Designing a minibinder against uracil-DNA glycosylase

Let's begin with a leucine. It sits on a loop of our target, the DNA repair enzyme uracil-DNA glycosylase from Actinomycetes, with a proline beside it and a tyrosine and an arginine just beyond. Facing it is a helical minibinder of 94 residues. Every structure here is computed, and every verdict on binding comes from prediction rather than measurement.

Here is the target: MFDQMHPRWQELLADQKKLLDEISSVLAGQELVVPDKPNIMRAFRFPPEHYRVLIVGQDPYPSAVHATGLAFCVPEGTTPLPPTLRNIIKELRDDLGQNFVATGDISNWANQGVMLLNRSLTTRVGQTAAHFDIGWDVFTSRAIQVLQEVHKGKLVAILWGQRARELALDLNLSRVLESPHPSPLSSYRGFFGSKPFSSCNKLLRESQLQPIDWSC

And here is the starting binder: MSEALLDSILDALHSYFEKHGSSEQMQIALGKRIDEIGKNAEDEDVEEAVIKAIKDIFKQFGKDQANLPALIAEIRALFARDRRRRRRRRHHHH

Predicted starting complex, target first:
């Protein structure tokens, strides 16, 4: 797992190698772990300097056909979309005033500089939250701190729901866009209309950073 | 009910439904019921009203209830934690 990260991540997270080895040992004893092993560290394939925006998820979809290694992202051609992702795309369209082709493969946001990071990078098929207690929270907290340090306070974090909001407080994230979670349970309580995509680009422009082309 | 407590309850339900499945309509129905309870119920009745809403929606949609006791225990723990936070804030005034 450690060696799957971009070399710059390996340099900056060298103190986390032992923790990742311990997590890897736990996973080796388990069946039906998702995402597939090559994709577990997919959010770390570009260097931390590439990622000027952070979107935080909880853990992978508990489905081998959905889990991609990027938060909220599903493979091209997935239908029907998970309801949470459908709501994200609806807000994207409403916020930016554009008709996008409905696709669940948002990996191009990562190419644009958005880190789609789950707090737990693995789970088991049919078992949401199965790996919340194996050390992923410590690892991903350190990764987010490194990400914030590299960007010198210019990182924009999009945080959905109470667990993400608590993360911002614990890590003292300075540039945050918060709303209720896009889940159907909570989206009507203010996720819809929160305009996270245009607000993110406004913050980026205020810091003379390239805005994200969310349409791709 | 405080905004933080409400969001914590909805986060717990989201995690549950990701693990055990649900229809989108079930999630919308439950989220709206809990939001309505948070706006209209008095504090001492809110916890029981939320738990009743969860049970009612599970029954209405025919949702498997094998893991419902564990979910209810988690919801009750969220309310207990919130009551402890509110007592600590009021402790300032002896």
């Amino acid at each position: 797992m450690f060696d799957q990260m971009h070399p710059r991540w390996q340099e900056l997270l060298a103190d986390q190698k032992k923790l990742l080895d311990e997590i890897s040992s736990v996973l080796a004893g388990q069946e039906l772990v998702v995402p597939d092993k090559p994709n577990i560290m997919r959010a770390f394939r570009f260097p931390p300097e590439h990622y000027r925006v952070l979107i935080v998820g909880q853990d992978p979809y508990p489905s081998a056909v959905h889990a991609t290694g990027l938060a909220f992202c599903v493979p091209e051609g997935t239908t029907p979309l998970p309801p949470t992702l459908r709501n994200i795309i609806k807000e994207l369209r409403d916020d930016l005033g554009q008709n996008f082709v409905a696709t669940g493969d948002i990996s191009n946001w990562a190419n644009q500089g958005v880190m789609l990071l789950n707090r737990s990078l693995t789970t088991r098929v049919g078992q949401t939250a199965a790996h919340f207690d194996i050390g992923w929270d410590v690892f991903t907290s350190r990764a987010i701190q490194v990400l914030q340090e590299v960007h010198k306070g210019k990182l924009v974090a999009i945080l959905w729901g109470q667990r993400a909001r608590e993360l911002a407080l614990d890590l003292n994230l300075s540039r945050v866009l918060e709303s209720p979670h896009p889940s159907p349970l909570s989206s009507y309580r203010g996720f819809f209309g929160s305009k996270p995509f245009s607000s993110c680009n406004k913050l980026l422009r205020e810091s003379q950073l390239q805005p994200i082309d969310w349409s791709c | 009910m405080s905004e933080a407590l409400l969001d914590s309850i909805l986060d717990a339900l989201h995690s549950y439904f990701e693990k055990h499945g649900s229809s989108e309509q079930m999630q919308i129905a439950l989220g709206k019921r809990i939001d309505e309870i948070g706006k209209n119920a008095e504090d001492e009745d809110v916890e029981e009203a939320v738990i009743k809403a969860i049970k009612d929606i599970f029954k209405q949609f025919g949702k498997d209830q094998a893991n419902l006791p564990a979910l209810i225990a988690e919801i009750r723990a969220l309310f207990a934690r919130d009551r402890r936070r509110r007592r600590r804030r009021r402790h300032h005034h002896h």

Our leucine is the target's L185, and around it gather the binder's L13 and F17 from helix 1, and Q27 and L30 from helix 2. Nearby, the binder's E3, D7 and D35 form salt bridges with target R189. Each trial mutates the best binder so far, which we'll call the working design, and is judged against it.

Trial 1. If the binder takes on D to E at positions 7 and 11, its engagement with the target will likely be enhanced. On helix 1, E7 keeps the salt bridge to target R189, gives up R165 and rests against Q162. E11 retains the hydrogen bonds to the target backbone at Q162 and R163, and adds a salt bridge to R163. Glutamate's longer reach plausibly helps, though we can't credit either mutation alone. Both carry forward.

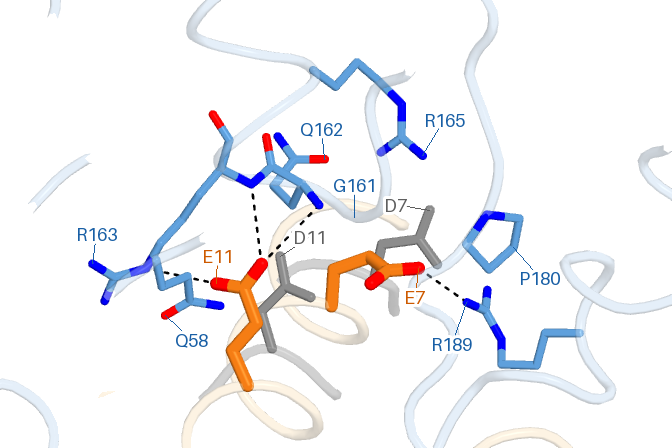
D to E at positions 7 and 11, with old side chains gray, new ones orange, and target residues including Q162, R163 and R189 blue. Each close-up shows one of several predicted models, with close polar atoms joined by dashes; the text counts only contacts that most of the models share.

Trial 2. Introduced together, L to V at position 6 and E to M at position 7 give a predicted affinity that is severely compromised. V6 still touches target R189, but M7 trades its salt bridge there for contact with G161 and P180. The binder's E11 also loses its bridge to target R163. The added packing seems a poor substitute for paired charges.

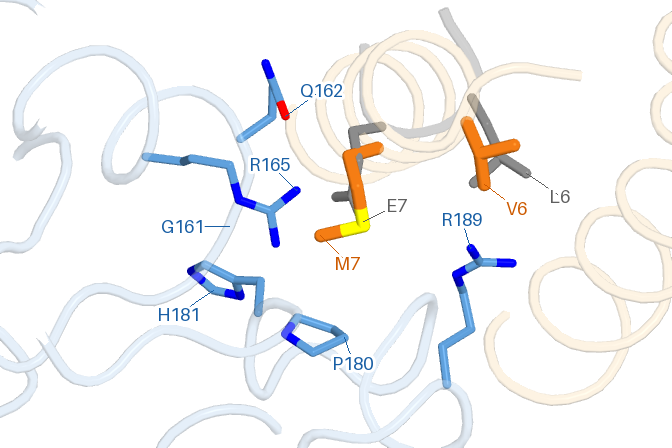
L to V at position 6 and E to M at position 7, with target G161, Q162, P180 and R189.

Trial 3. The binder with S to V at position 15 roughly matches the working design in predicted binding. Serine grazes target T128, and valine merely grazes A129. Elsewhere on helix 1, E18 gains contact with target T128 while H14 lets go of H181 and S183. These shifts may offset each other, and we keep serine.

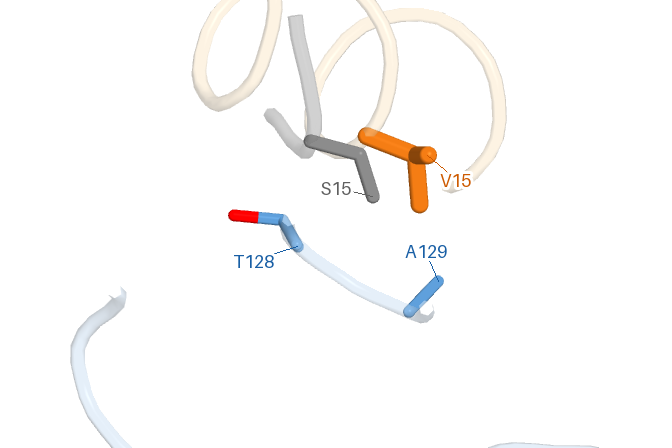
S to V at position 15, beside target T128 and A129.

Trial 4. If we change K to P at position 32, engagement will likely be impaired. Both residues lie against target Y188, but the backbone hydrogen bond to it disappears. Proline also tends to distort helices, which may matter more here in helix 2 than the salt bridge the binder's E7 gains with target R165.

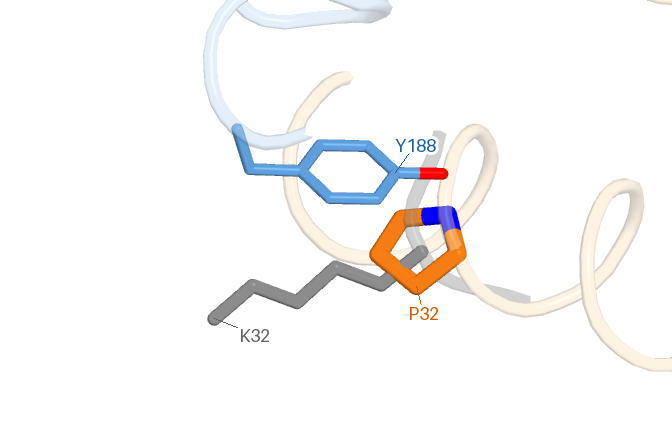
K to P at position 32, beside target Y188.

Trial 5. Together, I to V at position 28 and G to K at position 31 give a far poorer computed affinity. In the working design, I28 leans on target P184, and the backbone of G31 hydrogen-bonds to target Y188. The variant can't be placed reliably, so crowding by the long lysine is only a guess.

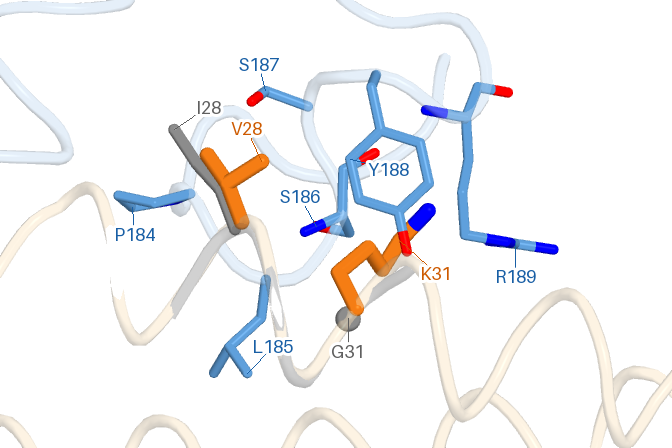
I to V at position 28 and G to K at position 31, overlaid on the earlier pose near target P184, L185 and Y188.

Trial 6. The binder with G to Q at position 31 and K to E at position 32 is predicted to underperform the working design badly. Both original residues hydrogen-bond to target Y188 through their backbones, and again no trustworthy arrangement emerges for the variant. Perhaps helix 2 passes too close to the target to fit a glutamine.

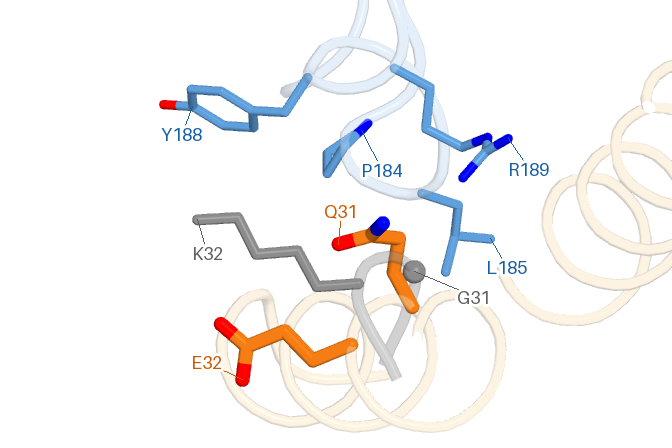
G to Q at position 31 and K to E at position 32, with target L185, Y188 and R189.

Trial 7. If the binder takes on E to Q at position 18 and V to A at position 46, engagement will likely be preserved. Q18 removes a negative charge near target D59 and shifts its contact from P62 to T128. Position 46, on helix 3, has no lasting target contact either way. Easing that repulsion brings no evident gain, and neither mutation stays.

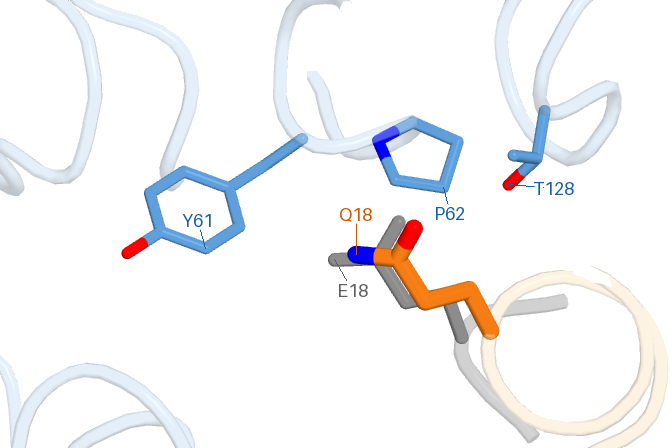
E to Q at position 18, with target Y61, P62 and T128.

Trial 8. Introduced alone, K to M at position 32 gives a modelled affinity that is compromised. Both the packing and the backbone hydrogen bond with target Y188 vanish. Methionine is comfortable in helices, so a weakened hold on Y188 is an explanation that fits it and proline alike.

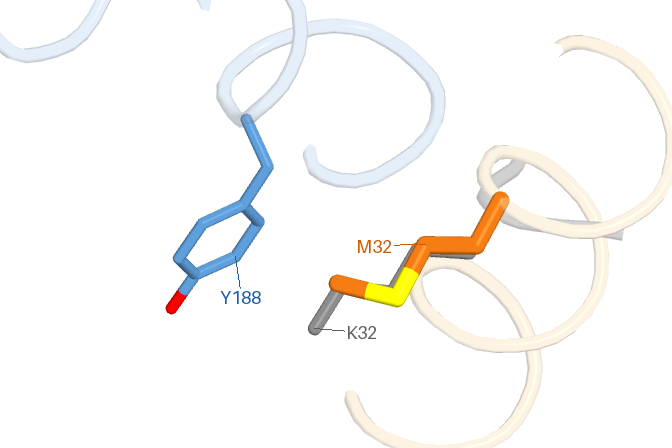
K to M at position 32, beside target Y188.

Trial 9. The binder with L to S at position 13 and D to R at position 35 is expected to fall far behind the working design. L13 ordinarily covers target L185, and D35 pairs with target R189. We have no dependable structure for the variant, but stripping away hydrophobic surface and setting arginine against arginine could each hurt.

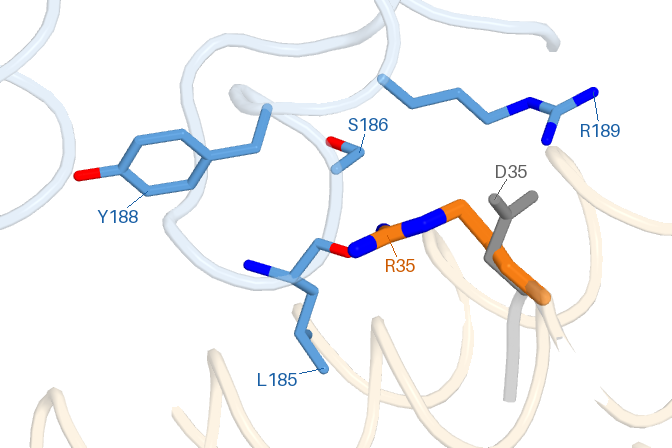
D to R at position 35, with target L185, Y188 and R189.

Trial 10. With E to Q at position 7 and F to M at position 17, engagement will likely be weakened. Q7 hydrogen-bonds to the backbone of target Q162 but forfeits the salt bridge to R189. M17 only brushes target L185, where the phenylalanine ring sits snugly. Either loss could be responsible.

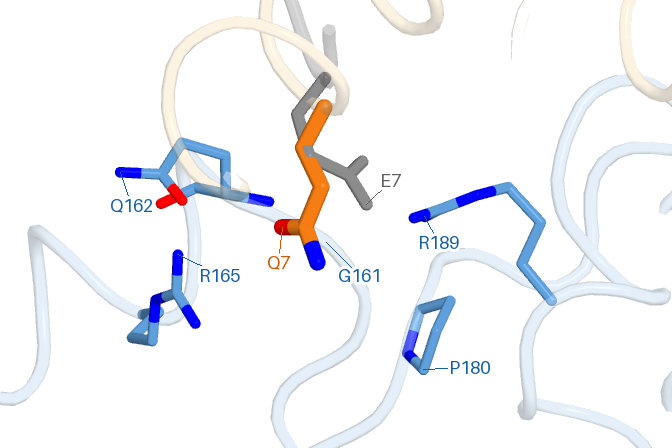
E to Q at position 7, with target Q162, R165 and R189.

Trial 11. Introduced together, E to V at position 3 and G to A at position 31 sharply reduce predicted affinity. V3 loses the salt bridge to target R189. A31 presses on target L185, and the backbone bond to Y188 is gone. The binder's H14 also loses its hydrogen bond to S183, and its L30 leaves L185. Even a methyl group may crowd this spot, though the missing charge could matter as much.

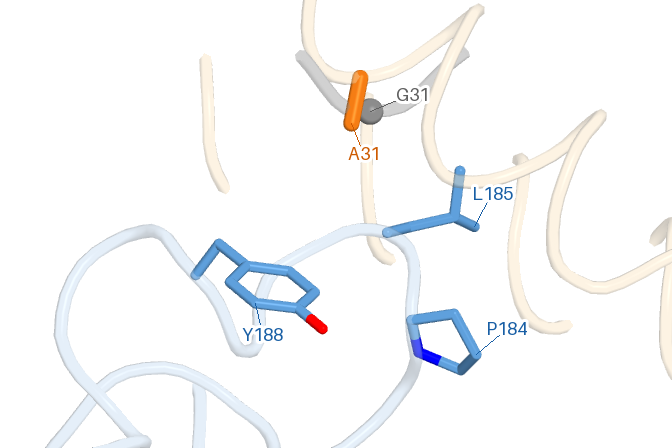
G to A at position 31, with target P184, L185 and Y188.

Trial 12. The binder with S to D at position 15 is predicted to outbind the working design. Where serine skims target T128, aspartate settles against it and forms a salt bridge with R163. The binder's L10 now reaches L185, and its E18 moves clear of target D59 to touch T128. Since valine makes little difference here, the charge probably matters. We keep D15.

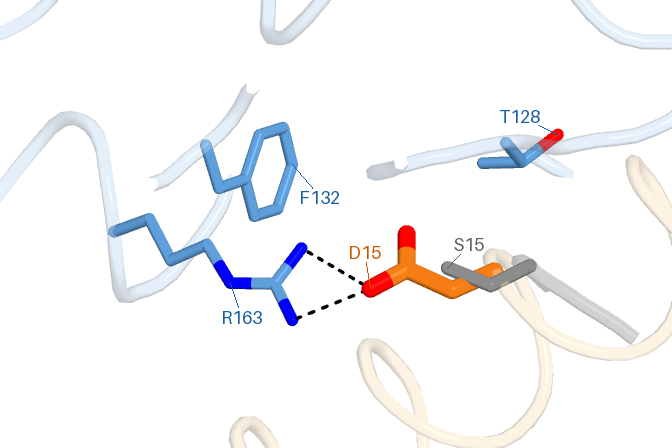
S to D at position 15, with target T128, F132 and R163.

Trial 13. If the binder takes on S to T at position 8 and K to Q at position 19, engagement will likely be enhanced. Position 8 hardly meets target Q162, before or after. Q19 keeps lysine's contact with target Q127 and adds hydrogen bonds to the backbone of G126 and T128. An amide suits exposed loop backbone, although the pair isn't tested separately. Both mutations carry forward.

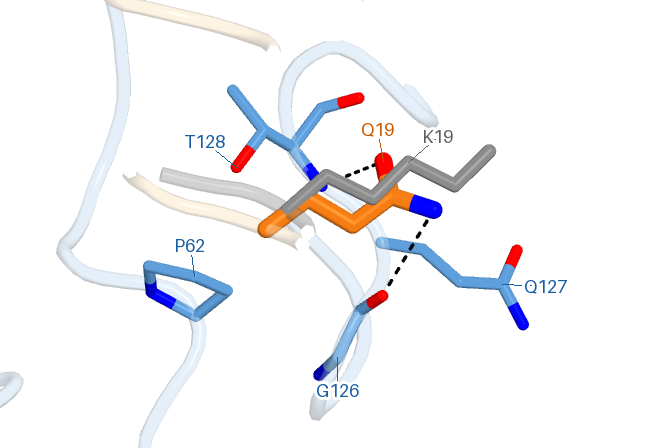
K to Q at position 19, with target G126, Q127 and T128.

Trial 14. On its own, Q to F at position 27 gives a computed affinity that is greatly compromised. Like glutamine, the ring contacts target P184 and L185. But look across at helix 1: L13 and F17 lose target L185, and H14 loses H181. The bulkier residue on helix 2 may be wedging helix 1 away from the loop.

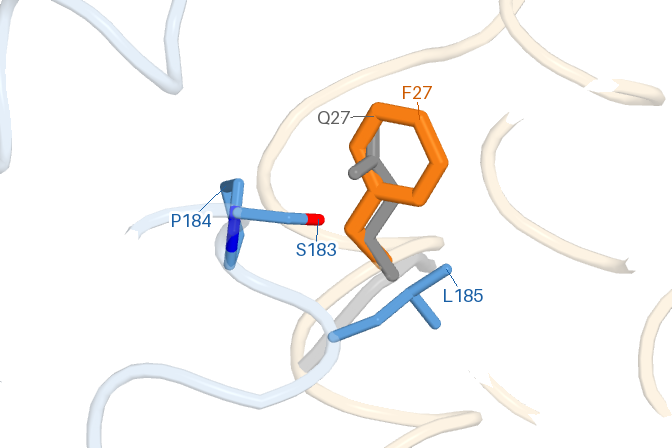
Q to F at position 27, with target S183, P184 and L185.

Trial 15. The binder with Q to I at position 27 and G to W at position 31 is predicted to trail the working design by a wide margin. Beforehand, Q27 lies against target P184 and L185, and G31 now just skims L185. The variant has no reliable placement, so we can only suspect that tryptophan is too large for the gap.

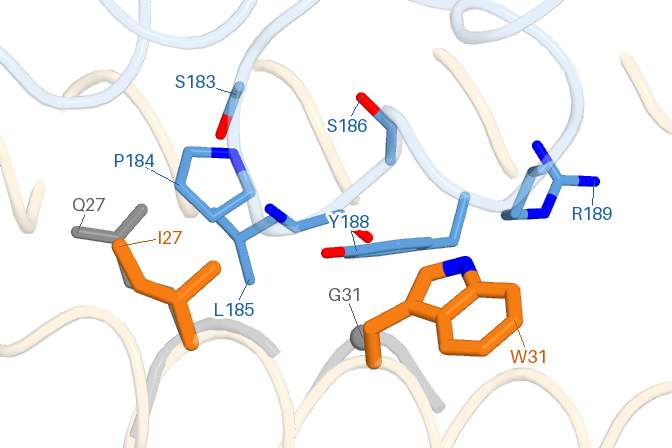
Q to I at position 27 and G to W at position 31, overlaid on the earlier pose near target P184, L185 and Y188.

Trial 16. If we combine Q to S at position 19 with Q to F at position 27, engagement will likely be severely impaired. S19 still hydrogen-bonds to target T128 but loses the bond to G126 and the contact with Q127. F27 extends its contacts to target P83, yet the binder's L13, H14 and F17 lose the same packing as in trial 14, again suggesting a wedge.

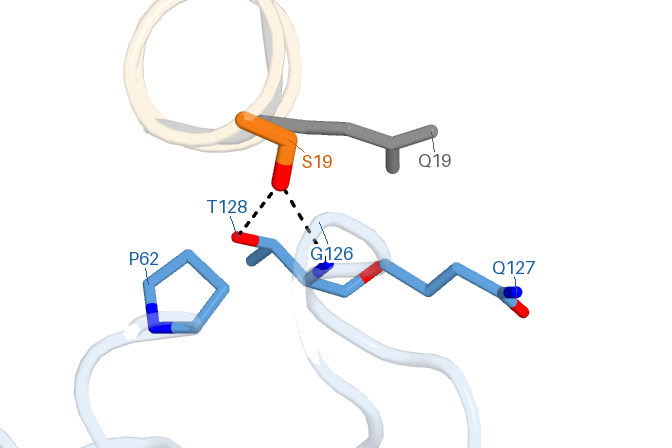
Q to S at position 19, with target G126, Q127 and T128.

Trial 17. Introduced together, E to A at position 11 and I to M at position 28 give a much lower predicted affinity. M28 touches target P184 and Y188, as isoleucine does. A11, however, gives up the salt bridge to target R163 and the hydrogen bonds to the backbone of Q162 and R163. That looks the likelier cause, though neither mutation is isolated.

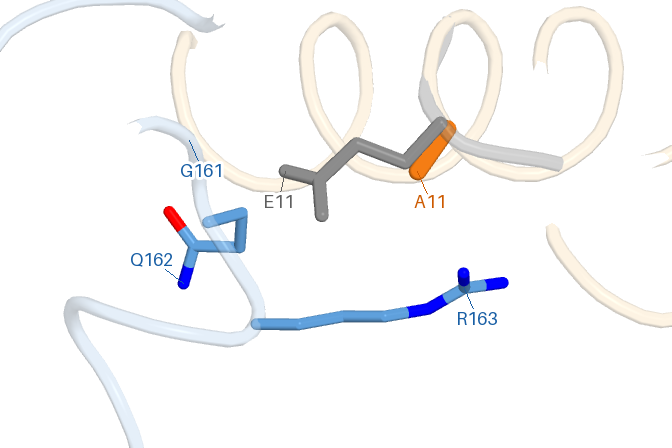
E to A at position 11, with target G161, Q162 and R163.

So the best design is the one from trial 13, predicted to bind far better than the start. It carries D to E at positions 7 and 11, S to T at position 8, S to D at position 15 and K to Q at position 19, all on helix 1.

Here is its sequence: MSEALLETILEALHDYFEQHGSSEQMQIALGKRIDEIGKNAEDEDVEEAVIKAIKDIFKQFGKDQANLPALIAEIRALFARDRRRRRRRRHHHH

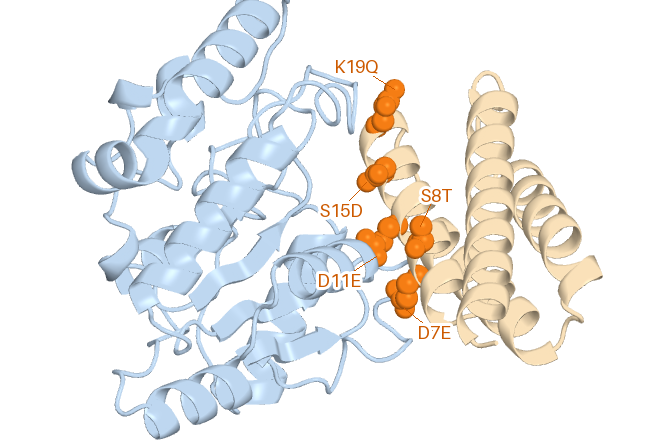
The final complex, with the target pale blue, the binder pale orange and side chains that differ from the start as orange spheres.

What, then, does this target want? The predictions favor acids facing its arginines: the binder's E3, E7 and D35 at R189, its E11 and D15 at R163, and its untested E24 at R86. They also favor hydrogen bonding to the target's loops, with the binder's Q19 reaching the backbone at G126 and T128, and its H14, also untested, reaching S183.

Around our leucine, target L185, they favor hydrophobic cover from the binder's L10, L13, F17 and L30, with glutamine at 27, glycine at 31 and lysine at 32. Every replacement of that glycine fares far worse in prediction, though always alongside another mutation. On this evidence, avoid removing or reversing the charges that face the arginines, putting proline or methionine at 32, and adding bulk at 27 or 31, where helix 2 appears to have little room to spare.